# Designing a minibinder against endonuclease III

The target is bacterial endonuclease III: MTREKVREEPDLRKSERARIILNELKKLYPDAGCTLDFTSPLELLIATQLAAQCTDARVNIVTKDLFKKYPNVEAYAAADLQELEKDIRSTGFFRNKAKNIKECCTRLLTHYNGKVPGNMEDLLSLPGVGRKTANVVLSTVFSKPGVIVDTHCTRLSNRLGLTKSTNPDIIEKDLMKLLPQSEWANFSHRLVYHGRAVCQARKPKCDICGIRSYCTYYKKAIK

The starting minibinder is: NEKEALQKFLIPFNELAEEGFTFEELRKFLEEMRKRFKDNPKIKEVIEKMIKKAEELMEKNGGGDPKKSLDELLIFVMDGFEKMFEILEEEEQ

Co-folded model of the target and the binder:
């Protein structure tokens, strides 16, 4: 009576849906990538820290002048804290951001010869740098694949039924199991693009969503 | 606890900031925050200043939502969040 359970409908559906969603997002957003402006690993590290609780668009406005005023790690480490606070104020949470940036750059000088390290452990040792920031830096400027879990990734991966967790570390692991390693960073970027344009938090535009046929949120909405 | 509650308000705030908002939408968001923190006078005062700022900018613009005034309000609200977190950090000590 017992048959081989090579395939469970929920697991096969999730894994199969993940591959279909991946391929459809690649068609929709072929040029998806990091939307922060930068010219160096340091500039990306700073911009990503400023992007906490802030839009990439606003960060790019701020960094246009910021990166000219502070051209290297030494300039940030030696910065007057109150002046740095003023320079980044419009990104919000600017007192903590300024403190973290200054301390981060001091640690880069004292522990990493003034260079942004290209591995997870060393990046996580930096003040104000979590897994999301580290994965952005590693995947963007060190060619090391990673899943970038932001609010878009969290919302869309849950709506699509690819995870049941709201914990970023668990979401990261869940998506890594479903996707080829070569696709982790770009899938994350495509979720950002889709989350901005279509699958918005307050009112998802499911009527124009090109992946709604594979979305558990949408299937529940039309019942 | 109040610190965790305040952190949860950051999610819908950042959604408003990214997706775009009207003065009325942000004002309604601030009213929800005021209701949640009604029993903390220091936090309530910060929120009430944000609501007053929103109302002043709404009146100044004759009911329109000019981008510069919305950006000014957004920055003011972000400063207010930082002040509220500072207050809650001190109360935990």
């Amino acid at each position: 009576m017992t048959r081989e359970k090579v395939r469970e409908e929920p697991d096969l559906r999730k894994s199969e849906r993940a591959r279909i969603i991946l391929n459809e997002l690649k068609k929709l957003y072929p040029d998806a990538g990091c939307t922060l402006d930068f010219t160096s690993p340091l500039e990306l590290l700073i911009a990503t820290q400023l992007a906490a609780q802030c839009t990439d668009a606003r960060v790019n406005i701020v960094t246009k002048d910021l990166f000219k005023k502070y051209p290297n790690v030494e300039a940030y480490a030696a910065a007057d804290l109150q002046e740095l606070e003023k320079d980044i104020r419009s990104t919000g949470f600017f007192r903590n951001k300024a403190k973290n940036i200054k301390e981060c750059c001091t640690r880069l000088l004292t522990h990493y010869n003034g260079k942004v390290p290209g591995n997870m452990e060393d990046l996580l040792s930096l003040p104000g740098v979590g897994r999301k920031t580290a994965n952005v830096v590693l995947s963007t400027v060190f060619s090391k694949p990673g899943v970038i879990v932001d609010t878009h990734c969290t919302r869309l991966s849950n709506r699509l039924g690819l995870t049941k967790s709201t914990n970023p570390d668990i979401i990261e692991k869940d998506l890594m199991k479903l996707l080829p390693q070569s696709e982790w960073a770009n899938f994350s970027h495509r979720l950002v693009y889709h989350g901005r344009a279509v699958c918005q938090a307050r009112k998802p535009k499911c009527d124009i969503c090109g992946i709604r046929s594979y979305c558990t949120y949408y299937k529940k909405a039309i019942k | 606890n109040e610190k965790e509650a305040l952190q949860k308000f950051l999610i819908p705030f950042n959604e408003l900031a990214e997706e775009g908002f009207t003065f009325e939408e942000l004002r309604k968001f601030l009213e929800e925050m005021r209701k949640r923190f009604k029993d903390n006078p220091k936090i309530k005062e910060v929120i009430e200043k944000m609501i007053k700022k929103a109302e002043e900018l709404m009146e100044k613009n004759g009911g329109g939502d000019p981008k510069k005034s919305l950006d000014e309000l957004l920055i003011f609200v972000m400063d207010g969040f930082e002040k509220m977190f500072e207050i809650l950090e001190e109360e935990e000590q």

Every structure and binding effect described here is computed rather than measured.

## The binder's first and fourth helices

Problem: Phe9, in the binder's helix 1, makes no steady contact with the target. Judge the F9Y variant: does predicted binding drop?

Solution: No, it holds steady. Tyr9 also stays clear of the target, so its added hydroxyl probably has nothing to offer the interface. Elsewhere, binder Met78 loses contact with target Thr91. The starting design stays.

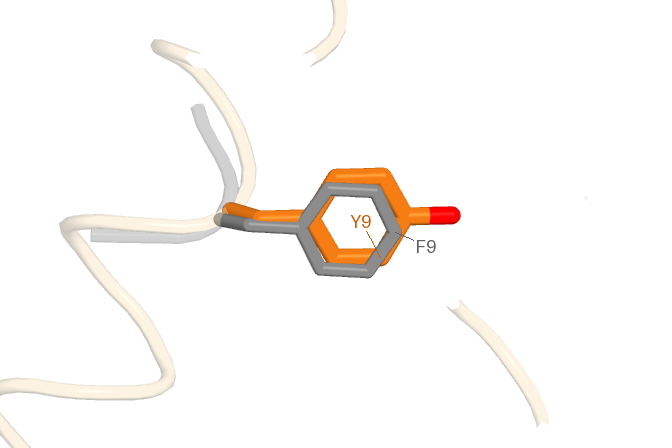
F9Y is shown with no target residue near enough to draw; in the close-ups, old side chains are gray, new ones orange and target residues blue. The close-ups each come from a single predicted structure, whose polar contacts are dashed; the text follows the consensus of the predictions, so the two can differ.

Problem: Glu19, also in helix 1, rests against the target's Gln200, hydrogen-bonds to the backbone of Ala201 and forms a salt bridge with Arg202. Could E19R weaken the interaction?

Solution: Yes, it is predicted to weaken it greatly. The variant cannot be placed on the target with confidence, so there are no new contacts to read. A long, positive side chain near target Arg202 plausibly brings repulsion and crowding. Glu19 stays.

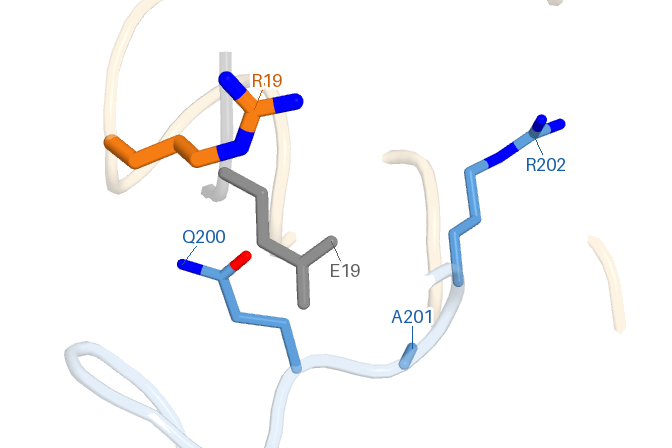
E19R is shown with target Gln200, Ala201 and Arg202.

Problem: Met78, in helix 4, lies against the target's Thr91 and Gly92. Does M78L leave binding unchanged?

Solution: No, predicted binding goes up sharply. Leu78 meets target Gly92 and Phe93, and binder Asp79 gains a salt bridge with target Arg95. Leucine is branched and less flexible than methionine, so it may fit this loop more snugly and give up less freedom in doing so. This variant becomes the best design so far.

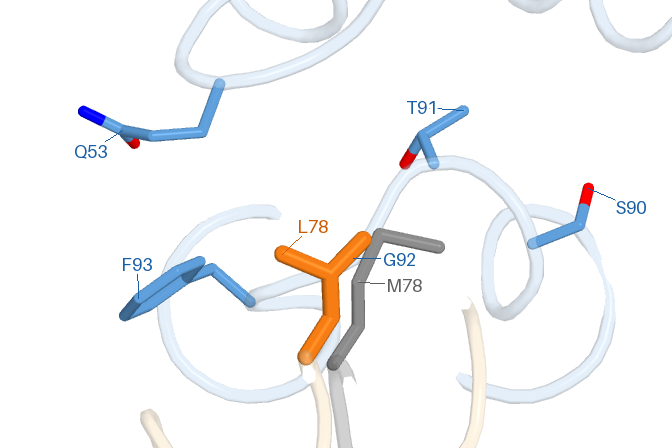
M78L is shown with target Gln53, Ser90, Thr91, Gly92 and Phe93.

## Around the target's Thr55 and Arg58

Problem: Neither Ile11 in helix 1 nor Leu74 in helix 4 steadily touches the target. Judge the variant with I11D and L74Y: does predicted binding drop?

Solution: No, it climbs. Asp11 reaches target Thr151, while Tyr74 hydrogen-bonds to the backbone of target Thr55 and leans on Thr55 and Arg58. Binder Gln7 and Asn14 gain hydrogen bonds to target Gln53, and Glu15 to Thr151, although Glu19 loses its hold on Ala201 and Arg202.

Tyrosine's reach and hydroxyl seem suited to this polar patch, as aspartate does to the surroundings of a threonine, but the credit cannot be divided between them. Both substitutions enter the best design so far.

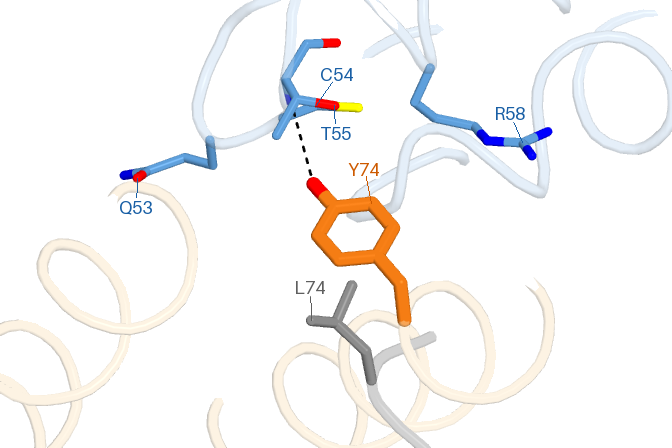
L74Y is shown with target Gln53, Cys54, Thr55 and Arg58.

Problem: Binder Asn14 hydrogen-bonds to the backbone of target Gln53, while Glu25, in helix 2, only grazes target Arg202. Could N14K with E25V weaken the interaction?

Solution: Yes, the pair is expected to weaken it severely. Lys14 hydrogen-bonds to the backbone of target Ala51 and Cys54 and touches Cys54 and Thr55, but sits close to the like charge of Lys132. Val25 lies against target Arg202. Binder Gln7 loses its bond to Gln53, and Tyr74 its packing on Thr55. Repulsion at Lys14 is a plausible cause, though removing an acid near Arg202 may also matter. Neither substitution is kept.

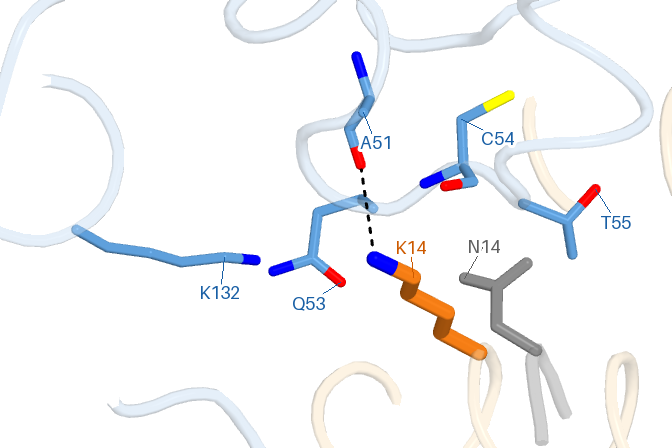
N14K is shown with target Ala51, Gln53, Cys54, Thr55 and Lys132.

Problem: Asp71, in helix 4, forms a salt bridge with target Arg58. Does D71Y leave binding unchanged?

Solution: No, predicted binding goes down steeply. Tyr71 hydrogen-bonds to Arg58 and lies against it and target Ser90, but the charge pair is gone. Binder Asp11 and Glu15 also lose contacts with target Thr151, and Tyr74 loses its hydrogen bond to Thr55. A neutral ring appears to be a poor replacement for an acid facing arginine. Asp71 stays.

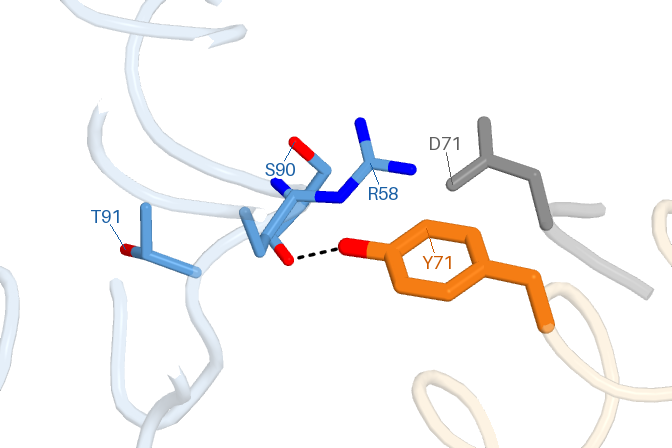
D71Y is shown with target Arg58, Ser90 and Thr91.

## Helix 1 and the target's loops

Problem: In the best design so far, binder Glu19 simply rests against target Gln200. Judge the E19S variant: does predicted binding drop?

Solution: No, it holds steady. Ser19 hydrogen-bonds to the backbone of target Arg196 instead. An acid therefore seems dispensable here, at least in this design, which suggests that the trouble with E19R lay in arginine's charge or bulk. With nothing gained, Glu19 stays.

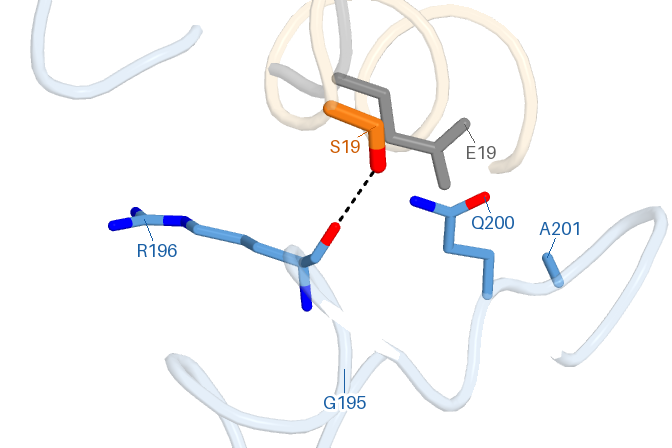
E19S is shown with target Gly195, Arg196, Gln200 and Ala201.

Problem: Binder Leu16 just brushes target Arg202. Glu82, in helix 4, lies against target Phe93 and Phe94, hydrogen-bonds to their backbone and pairs with Arg95. Could L16Y with E82I weaken the interaction?

Solution: Yes, the predicted loss is large. Tyr16 settles against Arg202, and Ile82 touches Gly92, Phe93 and Phe94 without any polar bonds. Binder Asp11 also parts from target Thr151, and Tyr74 from Thr55. Isoleucine cannot satisfy the loop's backbone as a carboxylate does, which may explain the loss, but Tyr16 could share the blame. Both substitutions are dropped.

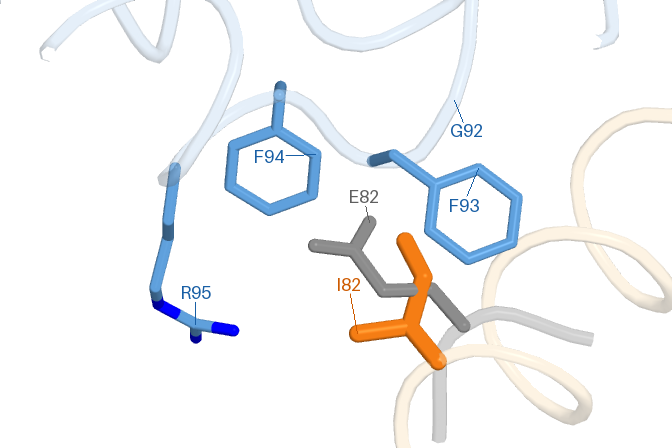
E82I is shown with target Gly92, Phe93, Phe94 and Arg95.

Problem: Pro12, in helix 1, has no lasting contact with the target. Does P12E leave binding unchanged?

Solution: No, predicted binding goes up. Glu12 forms a salt bridge with target Arg202. Binder Asn14 now nestles against target Cys54 and Thr55, and Glu15 against His152, while Glu82 lets go of Phe94 and Arg95. The new charge pair probably helps, and replacing proline, which lacks a backbone amide hydrogen, may also steady the helix. This variant is now the best design so far.

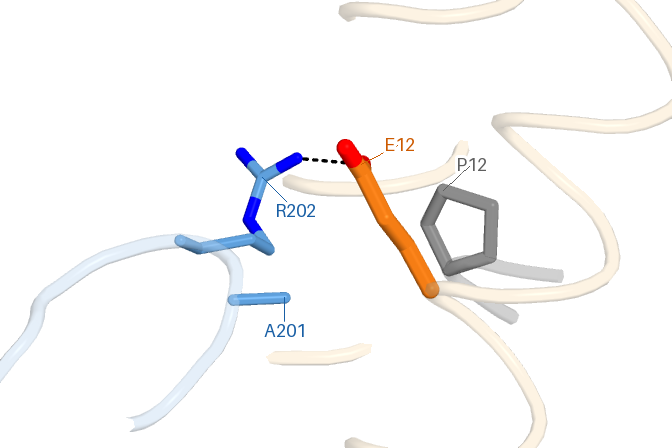
P12E is shown with target Ala201 and Arg202.

Problem: Next door, binder Asp11 touches target Thr151. Judge the D11E variant: does predicted binding drop?

Solution: No, it holds steady. Glu11 makes the same contact, although binder Asn14 loses touch with target Thr55, and Leu16 with Arg202. The position apparently has room for either length of acid. Asp11 is retained.

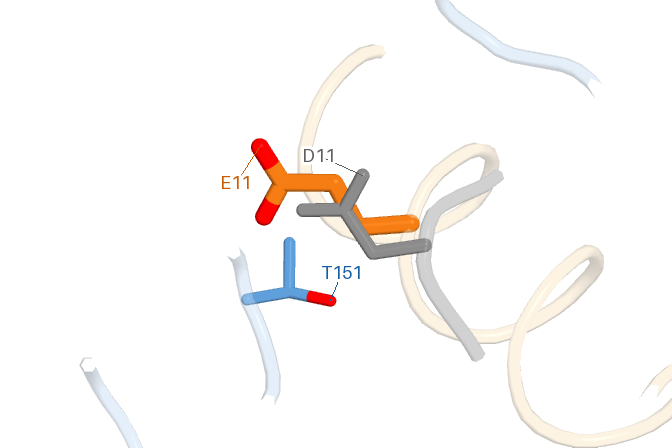
D11E is shown with target Thr151.

## The target's arginines and their neighbors

Problem: Binder Asp71 still forms its salt bridge with target Arg58. Could D71M weaken the interaction?

Solution: Yes, it should weaken it greatly, according to the prediction. Met71 lies along Arg58 without pairing with its charge, and a new salt bridge from binder Asp79 to target Arg89 does not compensate. Since a ring and a flexible chain both fare badly here, the missing negative charge is the likeliest common cause. Asp71 stays.

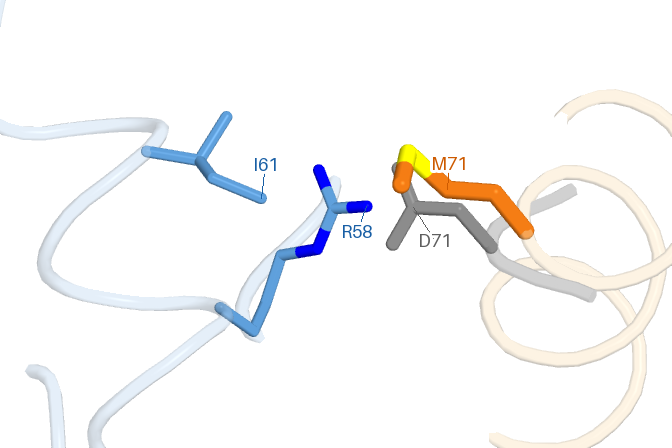
D71M is shown with target Arg58 and Ile61.

Problem: Binder Glu12 pairs with target Arg202, and Leu78 now sits against target Thr91 and Gly92. Does E12P with L78M leave binding unchanged?

Solution: No, predicted binding goes down a long way. Pro12 makes no steady contact, and Met78 touches target Phe93 instead. New salt bridges from binder Asp79 to target Arg89, and from Glu82 and Glu86 to Arg95, do not offset this. Each substitution undoes one that helped on its own, so both probably contribute. Glu12 and Leu78 remain.

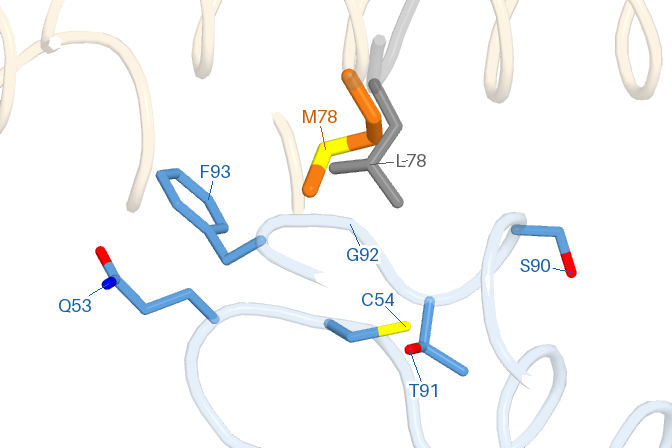
L78M is shown with target Gln53, Cys54, Ser90, Thr91, Gly92 and Phe93.

Problem: Glu32, in helix 2, also forms a salt bridge with target Arg202. Judge the E32D variant: does predicted binding drop?

Solution: No, it holds steady. Asp32 keeps the salt bridge, perhaps because the long arginine side chain can adjust to a shorter partner. Glu32 is left in place.

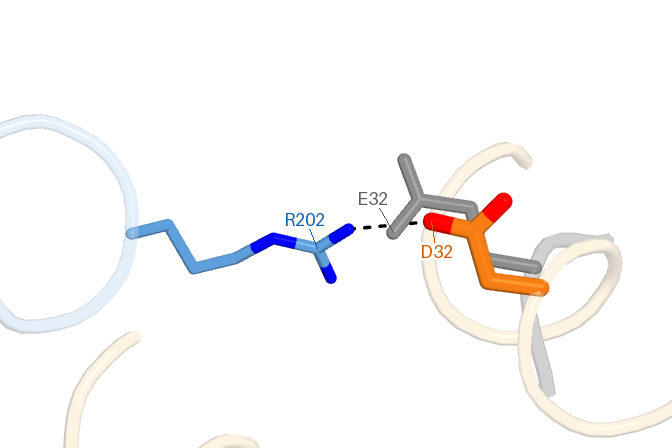
E32D is shown with target Arg202.

Problem: Binder Glu15 hydrogen-bonds to target Thr151, touches His152 and pairs with Arg155. Tyr74 hydrogen-bonds to the backbone of target Thr55 and leans on Thr55 and Arg58. Could E15Q with Y74K weaken the interaction?

Solution: Yes, a large loss is predicted. Gln15 touches target Ala201 instead, and Lys74 finds no steady partner. Binder Gln7, Asp11 and Glu12 lose their target contacts, while Asn14 gains a hydrogen bond to Gln53 and Glu19 regains Ala201. Removing an acid beside Arg155 and putting a positive charge near Arg58 could each be costly, and this variant cannot separate them. Neither is kept.

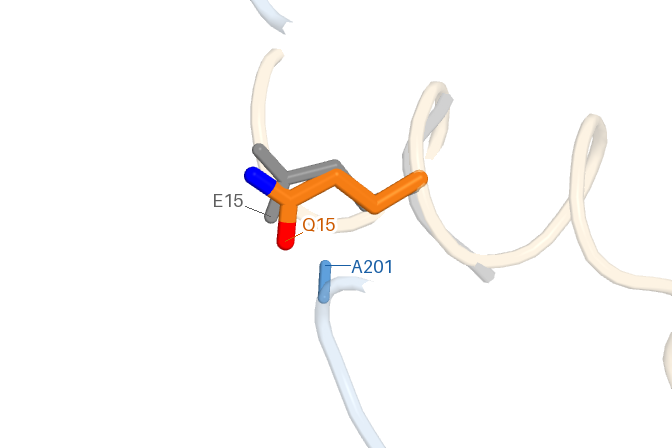
E15Q is shown with target Ala201, with the old binder laid onto the new pose.

Problem: Binder Leu16 rests against target Arg202. Does L16M leave binding unchanged?

Solution: Yes, predicted binding is essentially unchanged. Met16 has no steady contact with the target, which suggests that leucine's contact adds little. Leu16 stays.

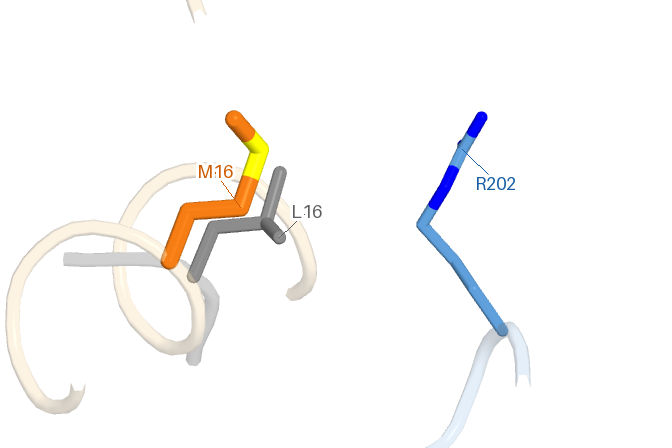
L16M is shown with target Arg202.

## The whole interface

The best design overall carries I11D, P12E, L74Y and M78L: NEKEALQKFLDEFNELAEEGFTFEELRKFLEEMRKRFKDNPKIKEVIEKMIKKAEELMEKNGGGDPKKSLDELYIFVLDGFEKMFEILEEEEQ

Its interface is modelled with confidence, and it is predicted to bind far better than the starting design.

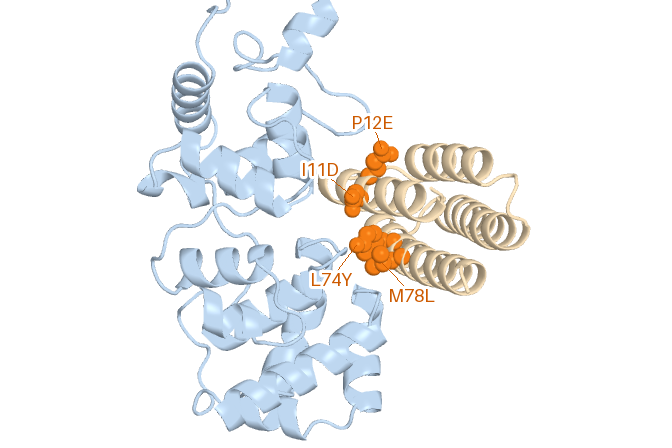
The final complex is shown with the target pale blue, the binder pale orange and the side chains that differ from the start as orange spheres.

The predictions favor a binder that meets the target's arginines with acids. The clearest cases are Asp71 facing target Arg58 and Glu12 facing Arg202. Binder Glu15 pairs with Arg155, Glu18 with Arg196 and Glu32 with Arg202, though their individual worth is not established. Either acid serves at binder positions 11 and 32.

Along the target's loops, the predictions favor leucine over methionine at binder position 78, against Thr91 and Gly92, with Leu10 and Phe85 covering target Phe93. Polar groups that reach the target's backbone also belong to the favored design: Asn14 at Gln53, Tyr74 at Thr55 and Glu82 at Phe93. These were changed only alongside other positions, so their support is less direct. Binder positions 9, 16 and 19 tolerate tyrosine, methionine and serine, respectively.

The predictions argue against arginine at binder position 19, proline at 12, uncharged replacements at 71 and, less certainly, lysine at 14 or 74 and isoleucine at 82. On this positively charged surface, extra packing seems a poor trade for a well-placed acid.